User: A phenylalanine on one strand of my target lies in the middle of the surface covered by a nanobody. The target is an Acetobacter protein annotated as containing an antirepressor C-terminal domain, and this sequence may be just one domain.

Target: MPLSQFTRAAHANGFIFKQNGKWNAYSDKVKAGYCYVKFHPYRDRDGDERFSPQVFFTPKGITRLVKITGQH

Starting nanobody: QVQLVESGGGLVQAGDSLTLSCAASGRTSNIRLLGWFRQHPGKEREFVASIDIVLGSIYYADSVKGRFTISRDDVKNMVYLQMNSLKPEDTAVYYCAAIVVSGSGGRLLYSFYWGQGTQVTVSS

A model of the two together, with the target as the first chain:
């Protein structure tokens, strides 16, 4: 499954949402062990670096999302 | 709702060591990440180091790896930056930064906080 297709499916199924133009995770999906959030440096429009969230999916989360979408 | 106060900056010689401290106060129980940024004269702020409280991950900018060490004291709500083998190019205002987590409607929401900065000057 291409990354963009996976991201769209994750958004549609309530795993992730956008906050200030960046992907973040729903708390129930983090608690269930489907994903977690890391922070990385990001350069804003003004050229300053600050932290930005990035969502990572666990093997458990990938399997769950594939079951939801891959079963058609 | 979190206040950050840096200390420990000053004037040192190239090759010296210096430790910066950052005290966090206010609603500190929801701090997710603590870190350091710096701003060189006439340039934008850049990332230096971070520690993720939840994941335990520590990251450094390439320019400081092997020379700088970030650490924290959870009881005191302090974060430290040990700077060794200082170079003139490390001259900057150093800022403590925090990410604080809140929740609304099942969403993890993040707010960013900055300290006032502390000047580090490294002369040759």

How does the interface look?

Reply: That residue is the target's F51, numbering sequentially along each chain rather than by an antibody scheme. Together with target F39, it forms an aromatic patch covered by the binder's CDRs and framework. Binder CDR3 also reaches target F17, Q19 and N24 to S27. Every structure and binding verdict here comes from computation, not experiment. Each mutant is compared with the baseline, the best design so far.

User: What does Y59F do to the binder?

Reply: The predicted effect is neutral, so the baseline stays. In CDR2, Y59 hydrogen-bonds to target K38, whereas phenylalanine lacks the hydroxyl and only grazes target F39. That bond appears to be worth little.

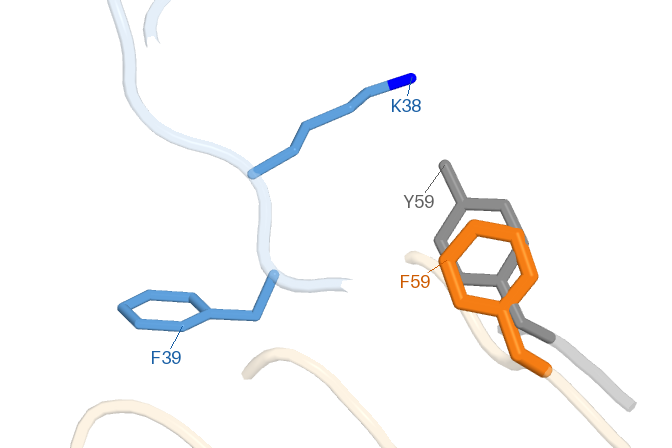
Y59F beside target K38 and F39, with the old side chain gray, the new one orange and target residues blue. Throughout, dashed lines are the polar contacts of just the one model drawn; the text counts only contacts that most of the models share.

User: And R32Y/L108N?

Reply: This mutant is predicted to bind far worse and is dropped. R32 in CDR1 hydrogen-bonds to the backbone of target V37 and rests on F39. L108 in CDR3 makes backbone hydrogen bonds with target N24 and A25 and touches S27. The mutant has no reliable docked position, and either swap could be responsible.

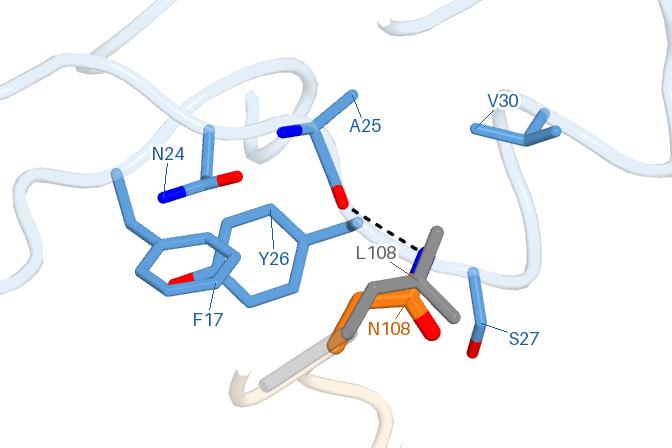
The L108N swap near target N24, A25 and S27.

User: How about I99V?

Reply: The predicted effect is positive, making this the new baseline. Both side chains at this CDR3 position press against target F39 and F51, and binder Y110 now reaches target P53 as well. Valine is one carbon smaller, so it may let the aromatic patch settle more comfortably while staying hydrophobic.

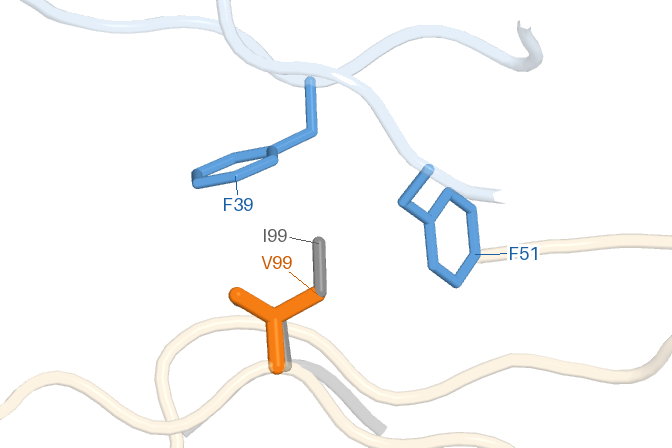
I99V against target F39 and F51.

User: What happens with R107E?

Reply: It is far inferior by the score and is discarded. R107 in CDR3 lies against target F17 and Y26, but with glutamate the complex cannot be placed with confidence. Aromatic faces generally welcome arginine's flat, positive group, and a shorter, negative side chain is probably a poor substitute.

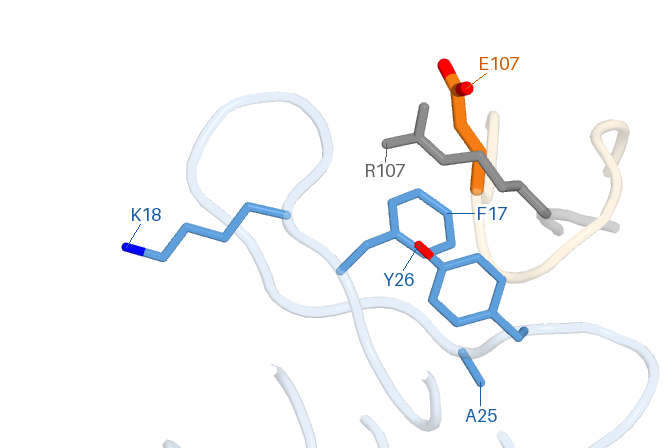
R107E near target F17 and Y26, with the mutant laid onto the earlier design's pose.

User: And R107P at the same position?

Reply: Predicted binding is worse, so arginine stays. Proline still touches target F17 and Y26, but the loop's contacts shift: binder L109 leaves F17, while binder V101 meets target F39 and binder G105 hydrogen-bonds to target S27. With the glutamate result, this suggests that arginine's reach and charge matter, and proline may also constrain the loop.

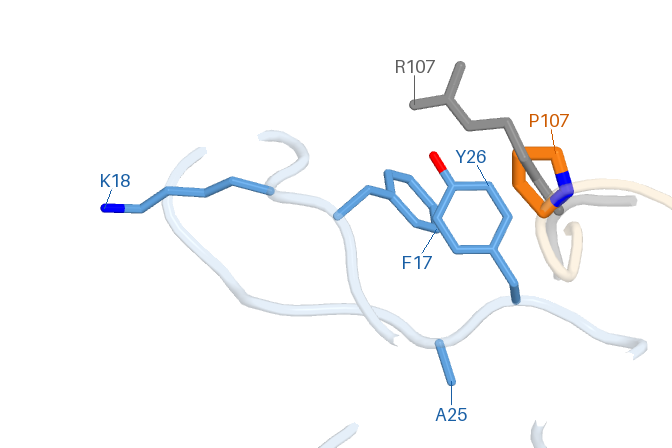
R107P beside target F17 and Y26.

User: What about F112Q?

Reply: It is predicted to bind better and becomes the baseline. F112 in CDR3 leans on target F39 and F51. Glutamine gives up F39 but keeps F51, touches target R50 and hydrogen-bonds to the F51 backbone. In the binder's framework, R45 gains contacts with target D48 and E49, and W114 meets R50, although binder Y110 loses target P53. An amide seems well suited to a spot where the strand's backbone is available.

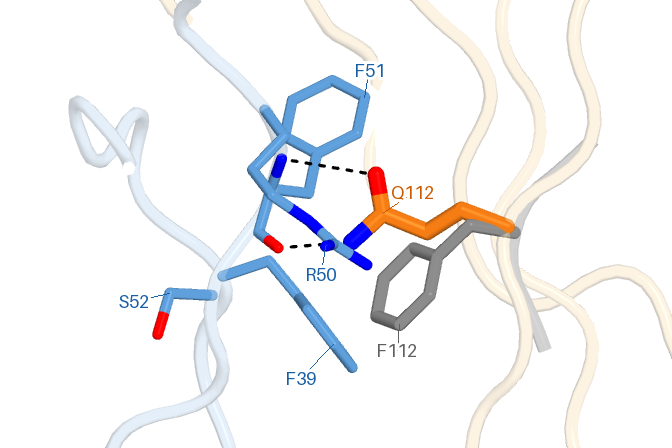
F112Q near target F39, R50 and F51.

User: How does Y110Q fare?

Reply: The predicted effect is strongly negative, and tyrosine is kept. This CDR3 residue spans target N24, V37 and F39 while its backbone hydrogen-bonds to Q19. Glutamine reaches only target F39 and P53, and binder Y59 also loses its bond to target K38. The broad ring probably fills a space that a slender polar chain cannot.

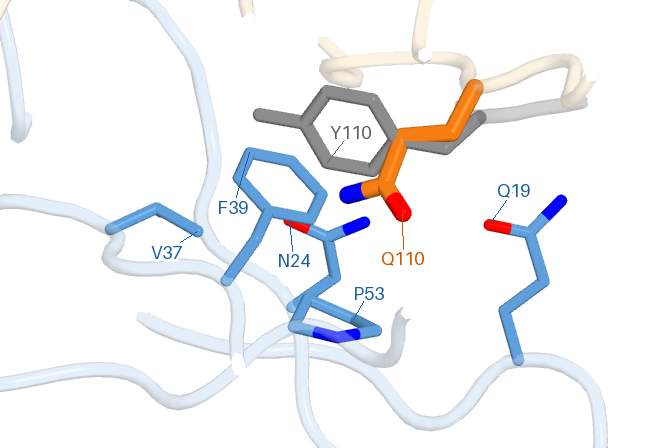
Y110Q among target Q19, N24, V37, F39 and P53.

User: What does V101E/L109Q give?

Reply: The score is about level, so neither swap is adopted here. Both are in CDR3, where position 101 has no lasting target contact with either residue. L109 sits on target F17 and Q19, while glutamine merely brushes Q19, and binder Y110 loses its backbone bond to Q19. Gains might offset this: binder R107 hydrogen-bonds to target Y26, and binder L108 and Y110 touch target A25 and P53, respectively.

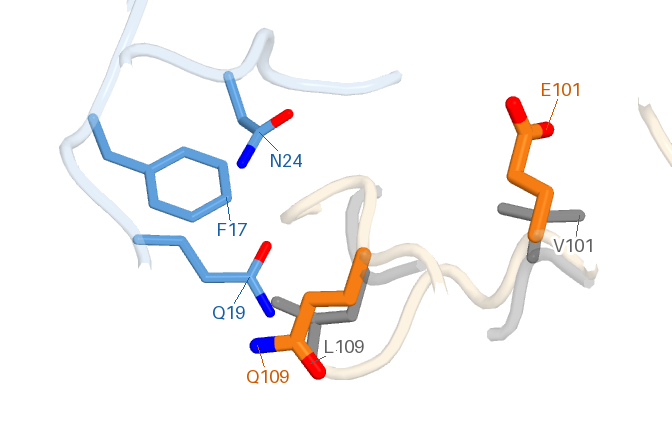
V101E/L109Q, shown with target F17, Q19 and N24.

User: And L33V/V101E?

Reply: This pair is superior by the score, and both swaps enter the baseline. Valine at 33 in CDR1 keeps leucine's contacts with target F39 and F51. E101 holds no persistent contact, and binder Y59 loses its hydrogen bond to target K38. The contacts don't explain the gain. A smaller residue against the aromatic patch would echo I99V, but neither swap can be credited alone.

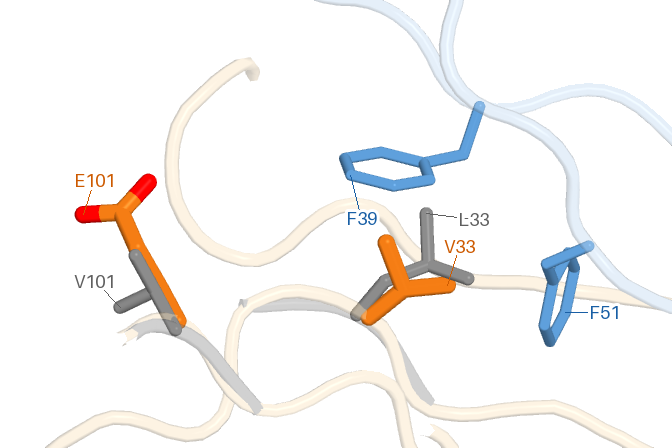
L33V/V101E, shown with target F39 and F51.

User: What is the effect of Q112W?

Reply: It is negative in the prediction, so glutamine remains. Tryptophan preserves the hydrogen bond to the backbone of target F51, but rests on R50 instead of F51. Binder E44 and R45 stop packing against target D48, though R45 forms a salt bridge with it. Of the residues tried at 112, only glutamine both bonds to F51 and nestles against it, which may be its advantage.

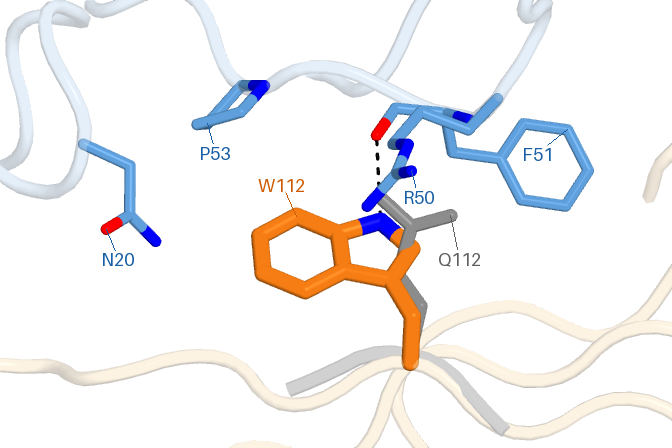
Q112W near target R50, F51 and P53.

User: How about N30S/S57E?

Reply: Predicted binding is essentially unchanged, as is the baseline. Position 30 in CDR1 stays clear of the target. In CDR2, S57 has no regular partner, while glutamate forms a salt bridge with target K38, with no net benefit for the mutant.

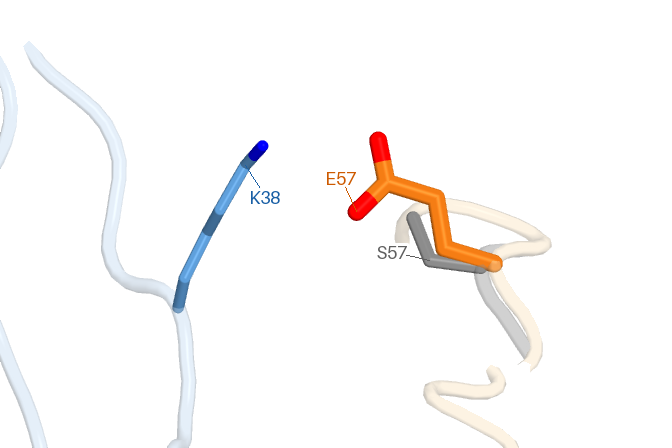
The S57E swap beside target K38.

User: What does L109Q do by itself?

Reply: It is predicted to bind worse and is rejected. Leucine's contact with target F17 disappears, glutamine only skims Q19, and binder Y110 again loses its backbone bond to Q19. Binder L108 gains contact with target A25, apparently too little to compensate. A hydrophobic side chain seems to hold this part of CDR3 down. The earlier neutral mutant also introduced V101E and came from a different baseline, so it could have masked this cost.

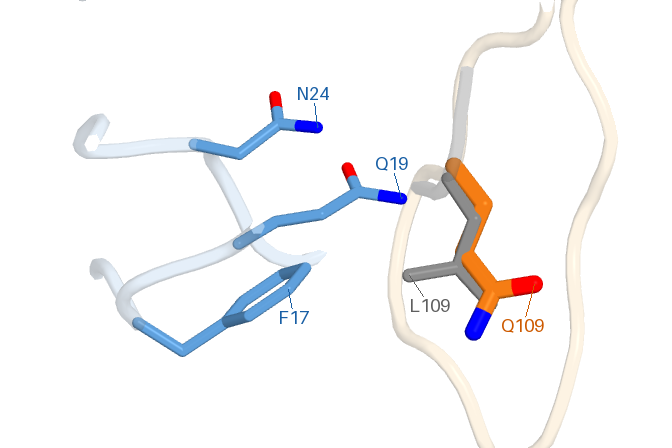
L109Q near target F17, Q19 and N24.

User: And L34A/G103V?

Reply: The predicted effect is negligible, and the pair is left out. Position 34 in CDR1 does not engage the target before or after. In CDR3, valine at 103 touches target S27, which glycine does not, but binder G106 loses a hydrogen bond to S27 and binder R45 loses one to target E49. Gains and losses may simply cancel.

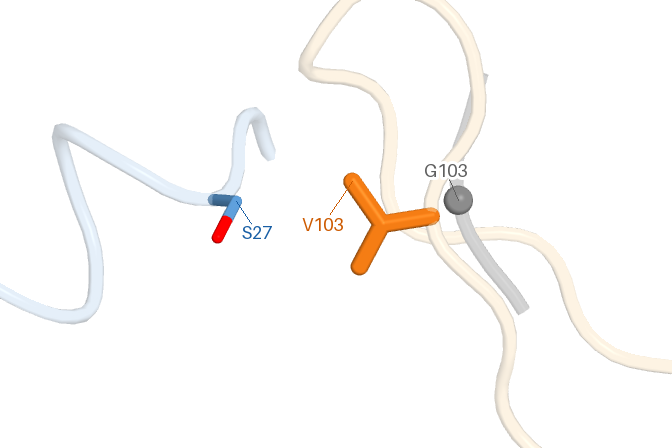
The G103V swap beside target S27.

User: What about S111Q?

Reply: It ties by the score, so serine stays. Although it lies between the binder's interface residues Y110 and Q112 in CDR3, neither serine nor glutamine here keeps a target contact.

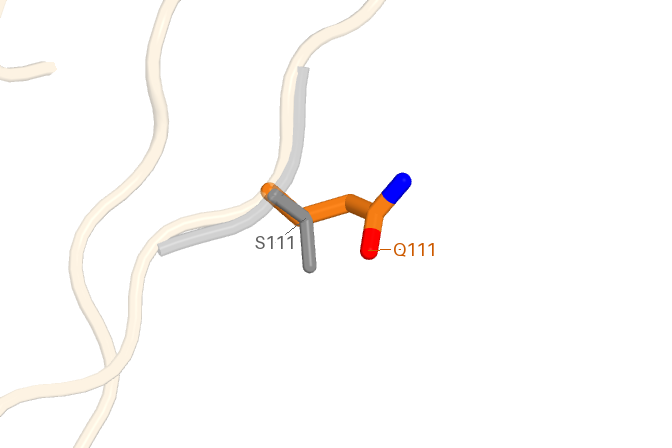
S111Q, with no target residue close enough to draw.

User: How does S57E do alone?

Reply: It is predicted to bind about as well as the baseline and is not retained. Glutamate again makes the salt bridge to target K38 that serine cannot. An exposed charge pair often gains little over being surrounded by water, which may apply here.

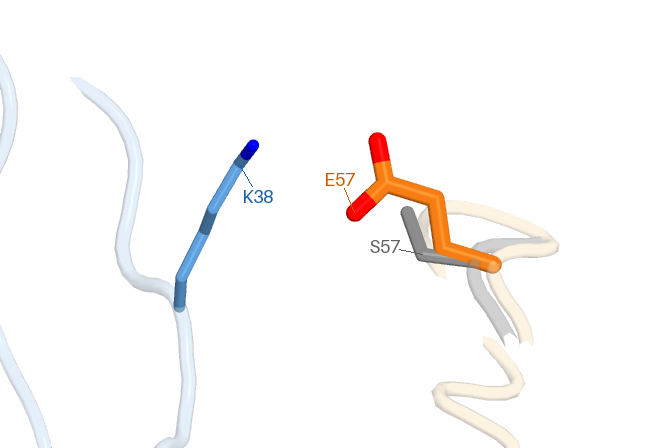
S57E on its own, next to target K38.

User: And N30S alone?

Reply: The predicted effect is neutral, and N30 remains. Neither residue at this CDR1 position settles on the target. Both halves of N30S/S57E are therefore neutral separately, with no sign that one hides the other's effect.

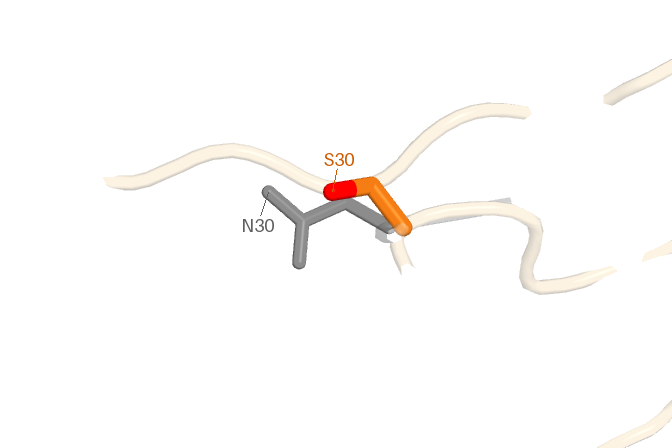
N30S, with no target residue near enough to show.

User: What happens with Y59E?

Reply: The score hardly moves, so the baseline holds. Y59 by now only grazes target K38. Glutamate forms a salt bridge with it, and binder L55 picks up target Y36. As with S57E, pairing a charge with this lysine brings no predicted advantage.

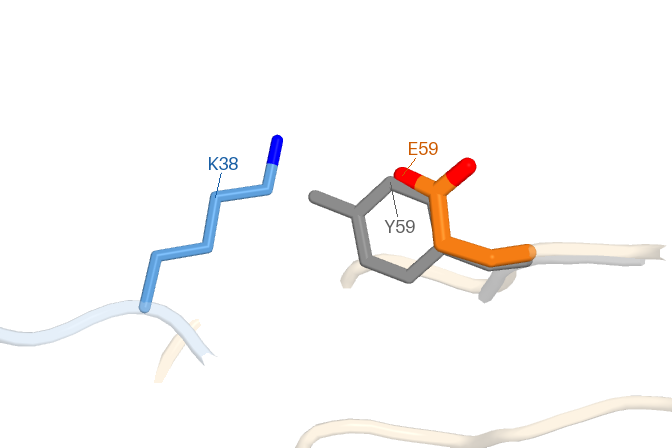
Y59E beside target K38.

User: How about Y59W/V99Y?

Reply: That mutant is inferior by the score and is set aside. Tryptophan at 59 loses even the faint contact with target K38. Tyrosine at 99 keeps target F39 and F51 and extends to S52 and P53, while binder R45 trades its packing on target D48 and a bond to E49 for a D48 salt bridge. Crowding at 99 would fit valine's advantage over isoleucine, but the two swaps are not separated.

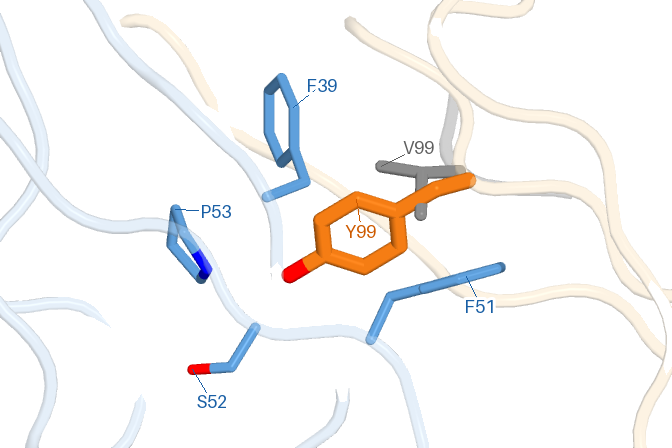
The V99Y swap against target F39, F51, S52 and P53.

User: And L108I?

Reply: It is predicted to bind about the same, so leucine is kept. Both residues touch target S27 and V30 and make a backbone hydrogen bond to N24. Isoleucine loses the backbone pairing with target A25 but adds contact with Y26, and binder Y110 reaches target P53. Either aliphatic shape seems acceptable.

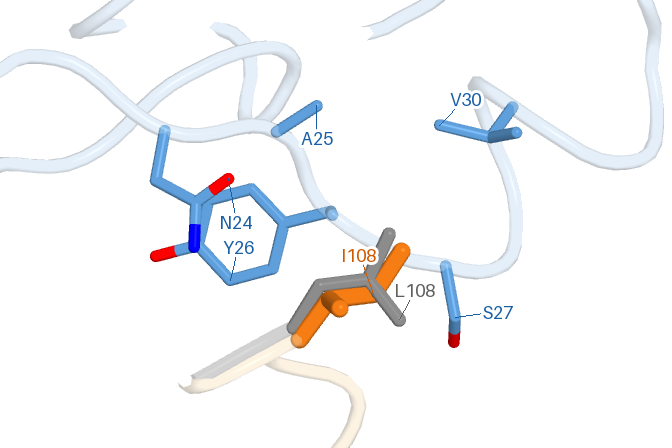
L108I among target N24, A25, Y26, S27 and V30.

User: Which design comes out best overall?

Reply: The one carrying L33V/I99V/V101E/F112Q. It is predicted to bind far better than the start, with a confidently modelled interface.

Final nanobody: QVQLVESGGGLVQAGDSLTLSCAASGRTSNIRVLGWFRQHPGKEREFVASIDIVLGSIYYADSVKGRFTISRDDVKNMVYLQMNSLKPEDTAVYYCAAVVESGSGGRLLYSQYWGQGTQVTVSS

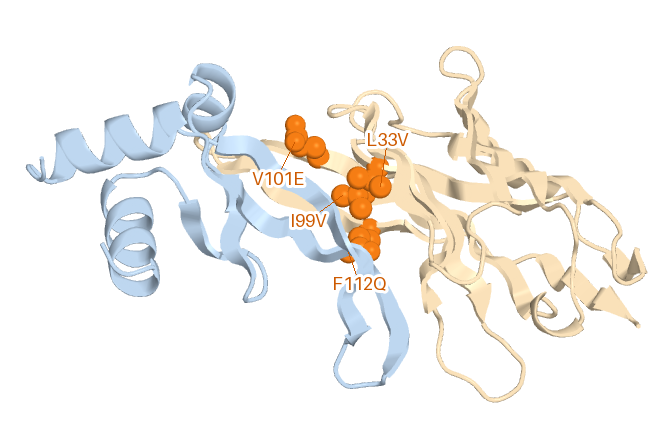
The whole final complex, with the target pale blue, the binder pale orange and side chains that differ from the start as orange spheres.

User: So what does this target want from a binder?

Reply: The predictions favor compact hydrophobic side chains against target F39 and F51: valine at binder 99, and possibly at 33, whose swap comes only together with V101E. At binder 112 they favor glutamine, which touches F51 and bonds to its backbone, over phenylalanine or tryptophan. Binder F37, F47, E44 and R45 cover the target stretch from G47 to F51, though no mutant tests them, and binder R32 is never changed alone.

Along CDR3, they favor arginine at 107 against target F17 and Y26, leucine or isoleucine at 108 by S27 and V30, leucine at 109 on F17 and Q19, and tyrosine at 110 across N24, V37 and F39.

The swaps to avoid, by these predictions, are glutamate or proline at binder 107, glutamine at 109 or 110, aromatic bulk at 112, and the pairs R32Y/L108N and Y59W/V99Y. Salt bridges to target K38 and the swaps at binder 30 and 111 offer no predicted gain, so effort looks better spent on the fit around the target's aromatic residues.